Design notes on a minibinder for a Methylobacterium cupin

The target is a cupin domain-containing protein from unclassified Methylobacterium, and the sequence used here may be one domain of it. Cupins are a large family of proteins built around a barrel of beta strands. The binder is a minibinder of 86 residues.

Target sequence: MAVVPDGASASYEPGPPNLPKGTPLSQVASDLSKPGLFVLRVKVPAGTVIAPQTHSKPGTLTILSASISQAHGRTLDTTNGTVLKTGDFVDLLEDMSHSLWTTDEPAELQVSGSGPFRLNLINPADDSSRRAGGPG

Starting binder sequence: GRIRFRSAADLFTAVVKVATGEIDDPRDARRVRRGIERAFERGVLSARIAIRFLEELEERGRKVNPELARAFLRARRRVERRHARR

Computed backbone of the complex, before any changes:
């Protein structure tokens, strides 16, 4: 397998508005805007909360480095979360609500799924308000 | 399921690149098929995910390479037999 040397040499760009805080993103395989399978890699800074959200299509979440917590539900609830560690992966079910967060260390993730990729925030204010913790 | 492999991420990437045509060498497609089956046999990859990937690859094969499509179909059948029929 010509291992796509994309991990180490992949081009990361500021993430689109549908990802928190411009979290760096790389389109490792295919195009997240088109129908069909895609793969993204994401670098999630320490202390980051990815607000409750759903995905229109099923996918997988794979942990490439460090760890990240995941909880199901329409509100953030860290008491019911699971810590996902490097090498873990989980299915992302169509229309299931979940949130993700880091604590003391940044994490790298890989997401596979079927496009077009949509990050459907449960609370639109989490995206458009930009009031939480920002420079405001 | 929990599968703790960094090579799983690389396998998923290769699967998607073959399924979308970004990688179109039949030798790479065969490597991907073997990778999926080996990961499943070793308990690293669940049957559900293995089957999903083989279905996507089979669909691509039907469009561009019937021999590969049949190989992916046979691999999917092998996974199904080992998983579902007890």
């Amino acid at each position: 397998m010509a291992v796509v040397p994309d991990g180490a040499s992949a081009s990361y760009e500021p993430g689109p508005p549908n990802l928190p805080k411009g979290t760096p993103l790389s389109q490792v395989a295919s195009d997240l805007s088109k129908p069909g399978l895609f793969v993204l890699r994401v670098k999630v800074p320490a202390g980051t909360v990815i607000a409750p959200q759903t995905h229109s299509k099923p996918g997988t979440l794979t942990i490439l480095s460090a760890s990240i917590s995941q909880a199901h539900g329409r509100t953030l609830d860290t008491t019911n979360g699971t810590v996902l560690k490097t090498g873990d992966f989980v299915d992302l079910l169509e229309d299931m609500s979940h949130s993700l967060w880091t604590t003391d260390e940044p994490a790298e993730l890989q997401v596979s799924g079927s496009g077009p990729f949509r990050l459907n925030l449960i609370n639109p204010a989490d995206d458009s308000s930009r009031r939480a913790g920002g420079p405001g | 399921g929990r599968i703790r492999f960094r090579s799983a991420a690389d396998l998923f990437t290769a699967v998607v690149k073959v399924a979308t045509g970004e990688i179109d060498d039949p030798r790479d497609a065969r490597r991907v098929r073997r990778g999926i089956e080996r990961a499943f046999e070793r308990g690293v990859l669940s049957a559900r995910i293995a089957i999903r990937f083989l279905e996507e690859l089979e669909e691509r094969g039907r469009k561009v390479n019937p021999e590969l499509a049949r190989a992916f179909l046979r691999a999917r059948r092998r996974v199904e037999r080992r998983h579902a029929r007890r």

Structures and binding outcomes alike are computed here, not measured; they are plausible, but they remain predictions.

In the starting design, the binder lays its first helix across a strand-rich face of the target, and its third helix covers one side of the same patch. From the first helix, binder Val16 packs against target Ala29, Leu37, Phe38 and Val39, while binder Phe12 packs against target Phe89. Binder Ala9 rests on target Gln110 and also hydrogen-bonds to it through its own backbone. Binder Thr13 hydrogen-bonds to Gln110 as well and packs on target Val28. Binder Lys17 lies on Ala29, and binder Asp10 forms a salt bridge with target Arg41. In the loops, the side chain of binder Arg6 hydrogen-bonds to the backbone of target Leu64, that of binder Glu22 does the same with the backbone of target Ser30, and binder Leu45 packs on Phe89. The third helix adds a salt bridge from binder Arg48 to target Asp91, packing of binder Ile49 on Phe89 and Asp91, and contact between binder Glu56 and Leu37. This design is the first reference.

The first design carries p.Arg2Lys + p.Ala14Val, one change in the opening loop and one in the first helix. The interface with the target after p.Arg2Lys + p.Ala14Val is plausibly far less stable, by prediction. In the reference neither binder residue holds a steady contact with the target. Lysine keeps the positive charge of arginine, and valine is bulkier than alanine. The model finds no placement it trusts for the variant, so there are no new contacts to read, and the old ones do not explain the drop. The reference is unchanged.

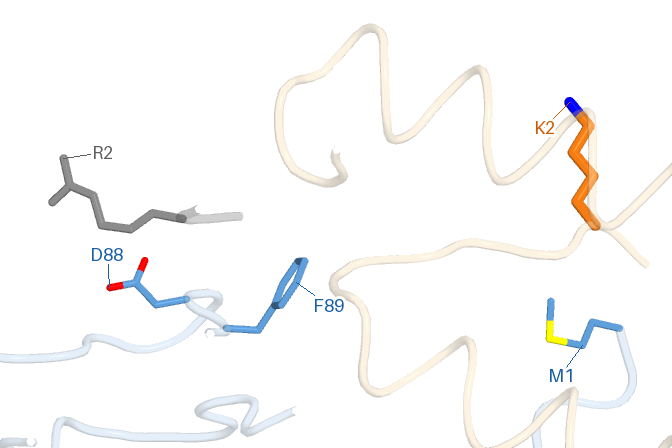
Close-up of p.Arg2Lys, laid onto the earlier design's pose, with the old side chain in gray, the new one in orange and target residues Met1, Asp88 and Phe89 in blue. In every panel, a dashed line is a polar contact in that particular model; some don't hold up in repeat predictions, and the text doesn't count them.

Next come p.Ala9Leu + p.Leu11Met, both in the first helix. p.Ala9Leu + p.Leu11Met in the binder: likely a much poorer binder than the reference, as predicted. Binder Ala9 sits directly on target Gln110, whereas binder Leu11 has no steady target contact. No reliable pose emerges with the two changes. Leucine is much larger than alanine, so crowding against Gln110 is a possible reason, though the pair does not show which change matters. The reference stays.

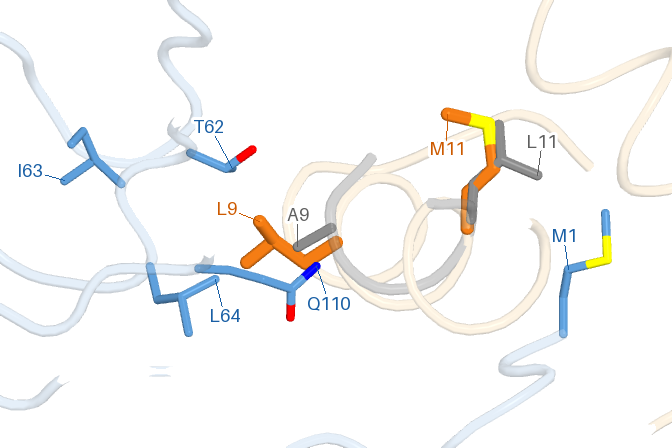
Close-up of p.Ala9Leu + p.Leu11Met with target residues Met1, Thr62, Ile63, Leu64 and Gln110.

The following design has p.Lys17Ile + p.Arg52Thr, in the first and third helices. The p.Lys17Ile + p.Arg52Thr variant looks like neither a better nor a worse binder than the reference in the prediction. The pose shifts. Binder Lys17 packs on target Ala29, while Ile17 packs on target Pro5 instead. Binder Arg52 makes only glancing contact with target Pro58, Gly59, Thr60 and Asp91, and Thr52 touches Pro58 and Ser114 just as lightly. Elsewhere, binder Ala8 and Val44 now pack on target Phe89, and binder Thr13 on Pro5. The exchange of contacts seems to come out roughly even. The changes are not carried forward.

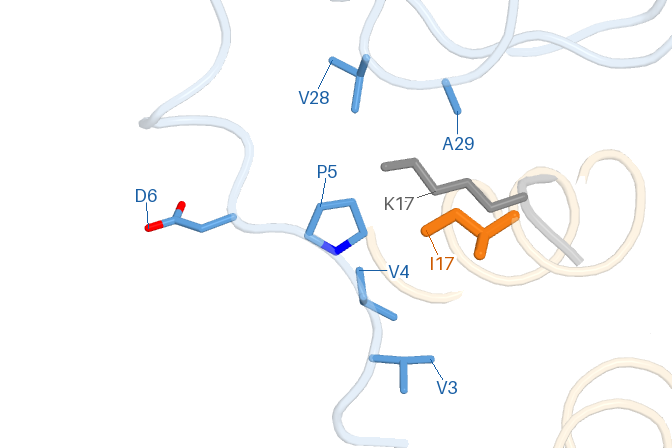
Close-up of p.Lys17Ile with target residues Val3, Val4, Pro5, Asp6, Val28 and Ala29.

A single change follows, p.Leu11Ala in the first helix. The interface with the target after p.Leu11Ala is plausibly far less stable, by prediction. Binder Leu11 has no steady contact with the target, and the variant has no dependable pose. Alanine removes most of a greasy side chain, so the binder may lose packing within itself. That is an inference, since the target contacts say nothing on the point. Leu11 is kept in the reference.

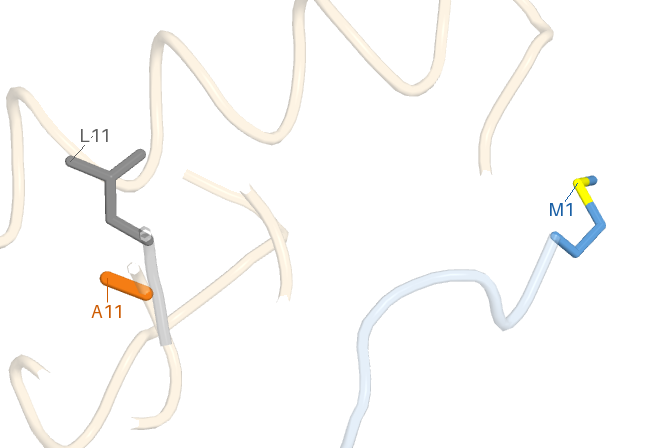
Close-up of p.Leu11Ala with target residue Met1.

Two first-helix positions that meet the target change together in p.Ala9Thr + p.Thr13Met. p.Ala9Thr + p.Thr13Met in the binder: likely a much poorer binder than the reference, as predicted. In the reference, binder Ala9 and Thr13 both hydrogen-bond to target Gln110, and Thr13 also packs on Val28. The variant gives no pose that can be trusted. Methionine lacks the hydroxyl group of threonine, and threonine is larger than alanine, so either change might disturb the meeting with Gln110. The reference is kept.

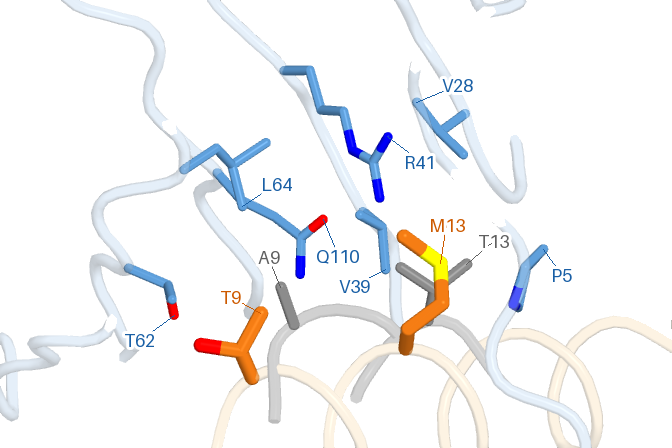
Close-up of p.Ala9Thr + p.Thr13Met with target residues Pro5, Val28, Val39, Arg41, Thr62, Leu64 and Gln110.

The next design tests p.Leu45Gln, alone, in the loop before the third helix. The p.Leu45Gln variant looks like a worse binder than the reference in the prediction. Binder Leu45 packs on the aromatic ring of target Phe89. With glutamine the pose is too uncertain to read. Glutamine is polar, and it probably suits a greasy neighbor such as Phe89 less well than leucine does. The reference keeps Leu45.

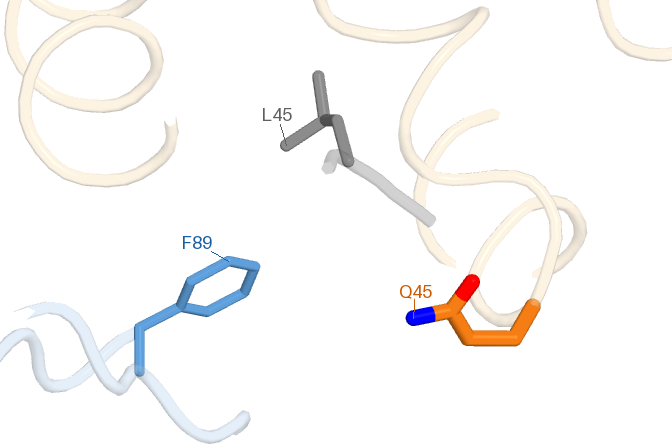
Close-up of p.Leu45Gln, laid onto the earlier design's pose, with target residue Phe89.

Two loop positions change in p.Ile3Asn + p.Glu22Asn. The interface with the target after p.Ile3Asn + p.Glu22Asn is plausibly less stable, by prediction. Binder residue 3 has no steady target contact before or after. Binder Glu22 hydrogen-bonds through its side chain to the backbone of target Ser30, and Asn22 makes no steady contact at all. Asparagine is shorter, which may put Ser30 out of reach. Binder Thr20 gains packing on Ser30, apparently without making up the difference. The reference does not move.

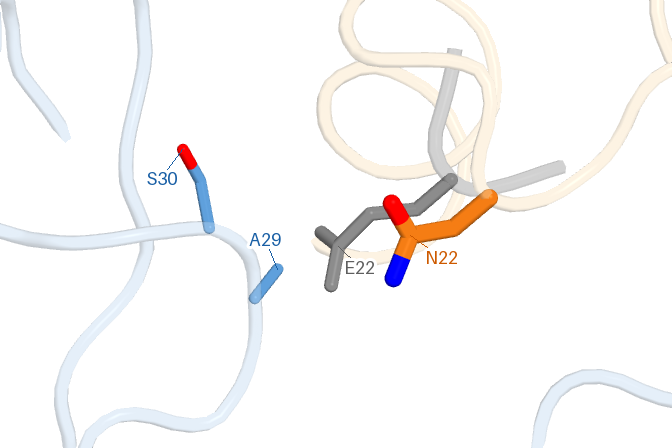
Close-up of p.Glu22Asn with target residues Ala29 and Ser30.

Now p.Ile3Glu + p.Phe12Tyr, in the opening loop and the first helix. p.Ile3Glu + p.Phe12Tyr in the binder: likely a much poorer binder than the reference, as predicted. Binder Ile3 has no steady contact, while Phe12 packs on target Phe89. No confident placement is found for the variant. Tyrosine adds a polar hydroxyl to a side chain that sits among greasy neighbors, which may be unwelcome, but the new charge at position 3 could equally be involved. The reference stands.

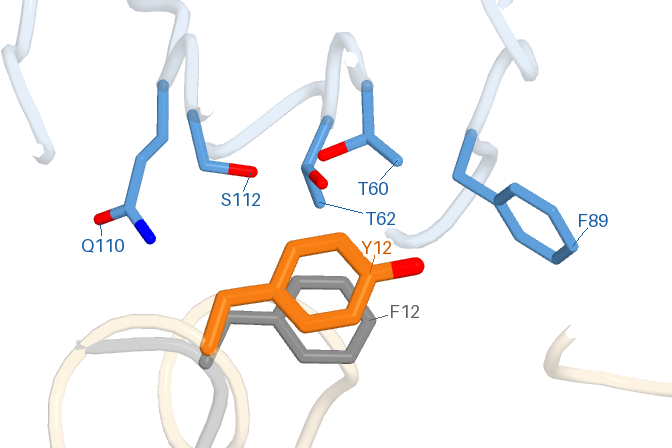
Close-up of p.Phe12Tyr with target residues Thr60, Thr62, Phe89, Gln110 and Ser112.

A lone, conservative change comes next, p.Ile23Val in the loop after the first helix. The p.Ile23Val variant looks like a better binder than the reference in the prediction. Neither Ile23 nor Val23 holds a steady contact with the target. The one gain is at a distance, where binder Ala8 now packs on target Phe89. The contacts offer little explanation for the improvement beyond that. This design becomes the reference, and Val23 is carried forward.

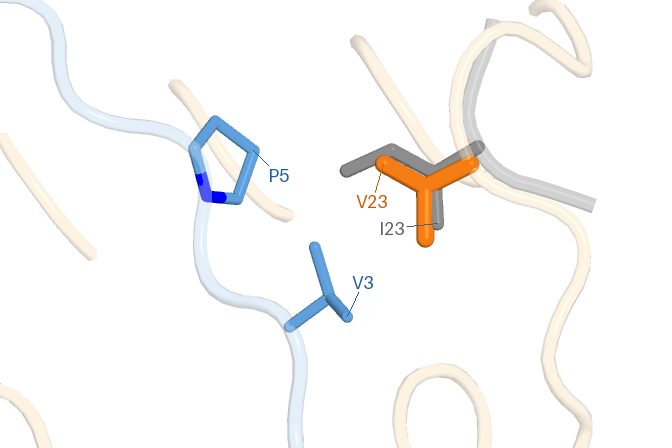
Close-up of p.Ile23Val with target residues Val3 and Pro5.

On that background, p.Phe12Val + p.Lys63Glu changes the first helix and the far part of the third. The interface with the target after p.Phe12Val + p.Lys63Glu is plausibly more stable, by prediction. In the reference, binder Phe12 packs on target Thr60 and Phe89; Val12 keeps only Phe89. Binder residue 63 has no steady target contact with either side chain. Binder Ala9 gains packing on target Thr62 and Gln110, while the salt bridge from binder Arg48 to Asp91 drops out. The smaller valine may let the helix settle closer, though the share of p.Lys63Glu is unknown. Both changes join the reference.

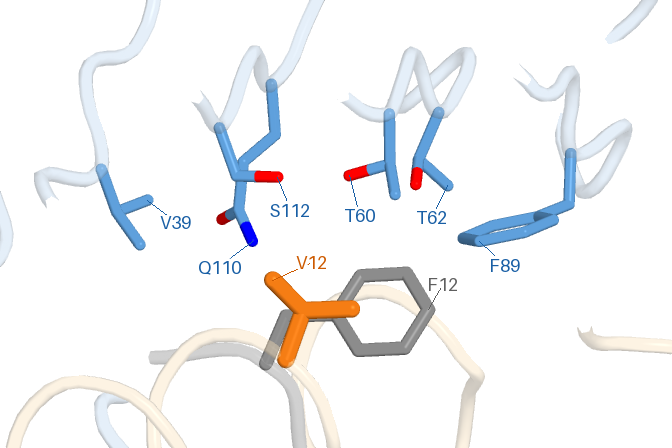
Close-up of p.Phe12Val with target residues Val39, Thr60, Thr62, Phe89, Gln110 and Ser112.

Two neighbors of target Phe89 change in p.Ala8Asp + p.Leu45Tyr. p.Ala8Asp + p.Leu45Tyr in the binder: likely a much poorer binder than the reference, as predicted. Binder Ala8 and Leu45 both pack on Phe89. Tyr45 still does, but Asp8 has no steady contact. A charged aspartate is a poor match for an aromatic ring, so it may be the weak point, although the pair leaves this open. Neither change is kept.

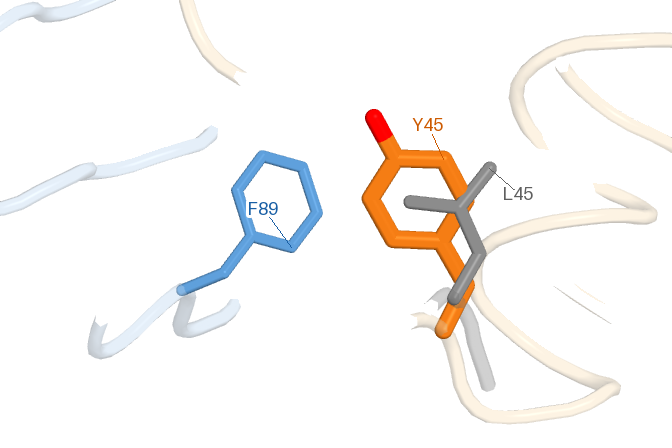
Close-up of p.Leu45Tyr, with the old binder laid onto the new pose, and target residue Phe89.

The loops are changed again in p.Ile3Pro + p.Val23Lys. The p.Ile3Pro + p.Val23Lys variant looks like neither a better nor a worse binder than the reference in the prediction. Neither position has a steady target contact before or after. Binder Lys17 gains a salt bridge with target Asp6, a pairing of opposite charges, yet no overall benefit is predicted. The reference keeps Ile3 and Val23.

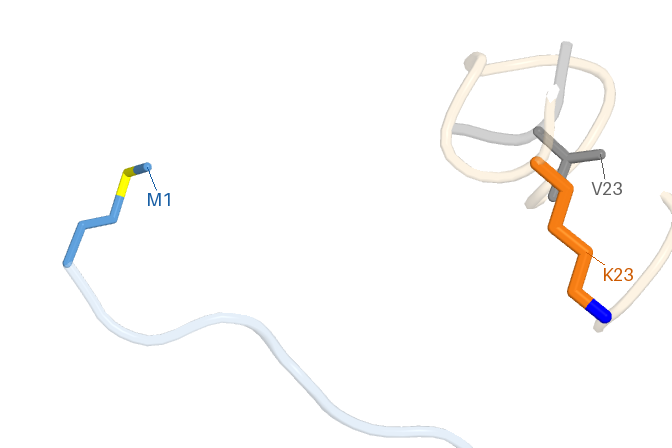
Close-up of p.Val23Lys with target residue Met1.

Position 22 returns in p.Ile3Met + p.Glu22Val. The interface with the target after p.Ile3Met + p.Glu22Val is plausibly less stable, by prediction. Met3, like Ile3, has no steady contact. Binder Glu22 hydrogen-bonds to the backbone of target Ser30, and Val22 makes no steady contact. The side chain of valine cannot form a hydrogen bond, which probably accounts for at least part of the loss. Glu22 remains in the reference.

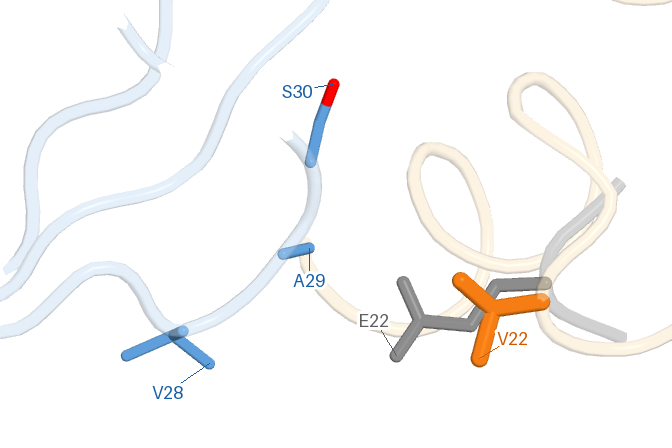
Close-up of p.Glu22Val with target residues Val28, Ala29 and Ser30.

Position 9 is also revisited, in p.Ala9Leu + p.Ala19Val within the first helix. p.Ala9Leu + p.Ala19Val in the binder: likely a much poorer binder than the reference, as predicted. Binder Ala9 now packs on target Thr62 and Gln110 and keeps its backbone hydrogen bond to Gln110; binder Ala19 only grazes Leu37. The variant yields no trustworthy pose. Both new side chains are bulkier, and a lack of room is the simplest guess, with neither change singled out. The reference is unchanged.

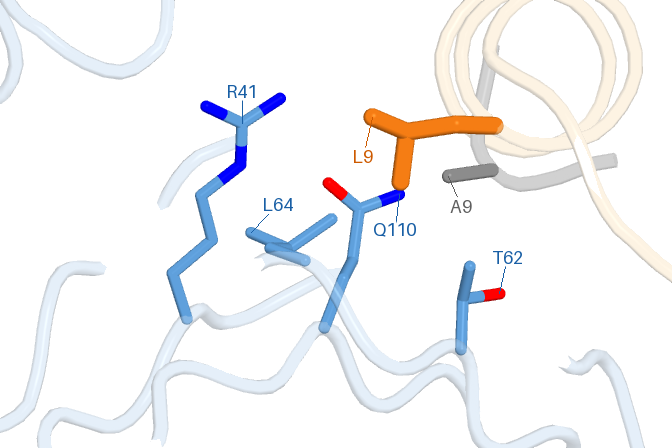
Close-up of p.Ala9Leu with target residues Arg41, Thr62, Leu64 and Gln110.

The pair around target Phe89 changes once more, as p.Ala8Val + p.Leu45Phe. The p.Ala8Val + p.Leu45Phe variant looks like a better binder than the reference in the prediction. Both positions pack on Phe89 before and after, now with a larger aliphatic side chain at 8 and an aromatic ring at 45. More greasy surface against Phe89 is a likely reason, even though binder Ala9 loses its packing on Gln110. The two effects cannot be separated. Both changes are carried forward in the new reference.

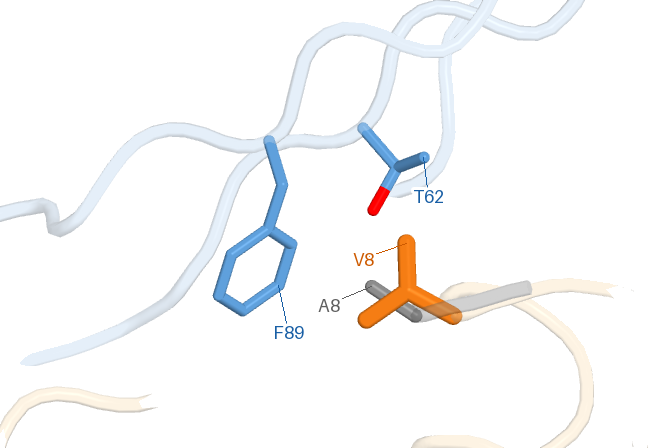
Close-up of p.Ala8Val with target residues Thr62 and Phe89.

The third helix is probed by p.Arg2Glu + p.Ile49Tyr. The interface with the target after p.Arg2Glu + p.Ile49Tyr is plausibly far less stable, by prediction. Binder residue 2 has no steady target contact in either form. Binder Ile49 packs on target Thr60, Phe89 and Asp91; Tyr49 keeps Thr60 and Asp91 and hydrogen-bonds to the backbone of Gly59, but loses Phe89. Binder Asp10 gains a salt bridge with Arg41 and binder Asp28 packs on Val3, while binder Thr20 leaves Ser30. Losing the greasy contact with Phe89 may cost more than the new polar contacts return. The reference retains Ile49.

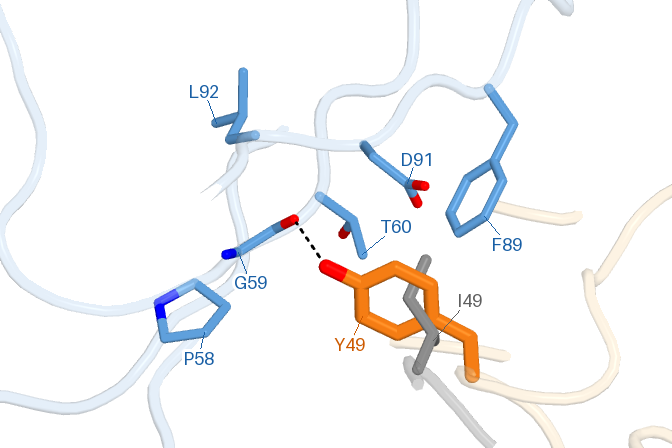
Close-up of p.Ile49Tyr with target residues Pro58, Gly59, Thr60, Phe89, Asp91 and Leu92.

A single change in the second helix, p.Arg27Glu, reverses a charge. p.Arg27Glu in the binder: likely on par with the reference, as predicted. Neither side chain holds a steady contact with the target, which fits a small effect. Binder Asp10 again forms a salt bridge with target Arg41, with no predicted gain. The change is not adopted.

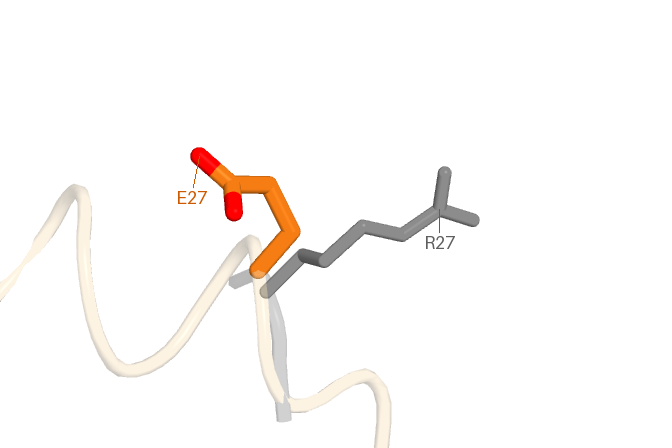
Close-up of p.Arg27Glu, where no target residue is close enough to be drawn.

The next design carries p.Val8Ser + p.Val44Gln, on the side facing target Phe89. The p.Val8Ser + p.Val44Gln variant looks like a worse binder than the reference in the prediction. Ser8 still packs on Phe89 as Val8 does, and binder residue 44 only brushes it in both forms. The salt bridge between binder Asp10 and target Arg41 appears here too. Both replacements are more polar, which probably suits the ring of Phe89 less well. The reference stays as it was.

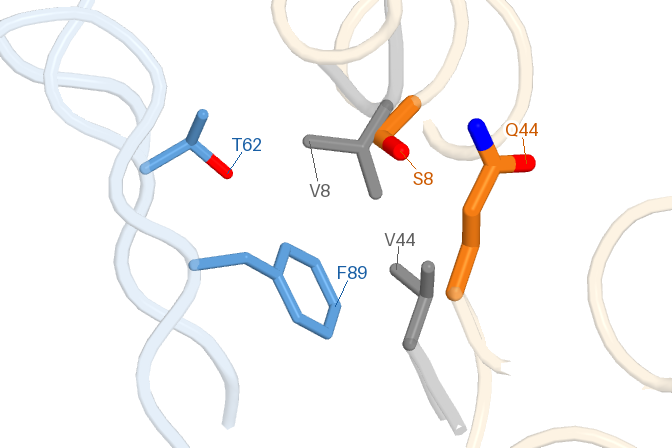
Close-up of p.Val8Ser + p.Val44Gln with target residues Thr62 and Phe89.

The best design overall is therefore the one with p.Ala8Val + p.Leu45Phe added to p.Ile23Val, p.Phe12Val and p.Lys63Glu. It is predicted to be a far better binder than the starting design, and its modelled interface is confident.

Final binder sequence: GRIRFRSVADLVTAVVKVATGEVDDPRDARRVRRGIERAFERGVFSARIAIRFLEELEERGREVNPELARAFLRARRRVERRHARR

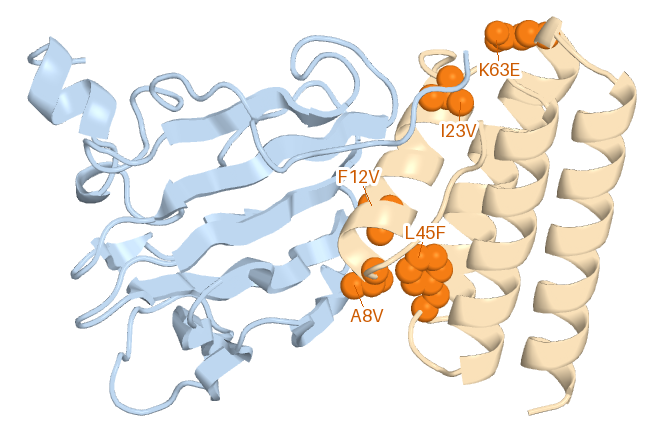
The whole final complex, with the target in pale blue, the binder in pale orange and the side chains that differ from the start as orange spheres.

What this target seems to want, on these predictions, is a greasy cluster around its Phe89. In the final design, binder Val8, Val12, Phe45 and Ile49 all pack there. The predictions favor aliphatic side chains at 8, 12 and 49, and a greasy one at 45, where phenylalanine is in the best design and glutamine alone is worse. Aspartate or serine at 8, and tyrosine at 12 or 49, all appear in poorer designs, though each time alongside another change.

Next to this cluster, binder position 9 favors a small residue. Ala9 packs on Thr62 and hydrogen-bonds to Gln110 through its backbone, and the designs with leucine or threonine there all fare much worse, always with a partner change. Thr13 is best left to its hydrogen bond with Gln110. Val16 fills the greasy patch of Ala29, Leu37, Phe38 and Val39, and was never varied.

At the edge, position 22 needs a side chain that reaches the backbone of Ser30. Glutamate does so, while asparagine and valine lose the contact in poorer designs, both with a change at position 3. Arg48 pairs with Asp91 in the final model, but one improved design lacks that bridge. The bridge from Asp10 to Arg41 returns in three designs without any predicted benefit, so an added salt bridge is no substitute for good packing. Finally, a residue without target contacts is not automatically free to change: Leu11 touches nothing steadily, yet alanine there, on its own, is predicted to be much worse.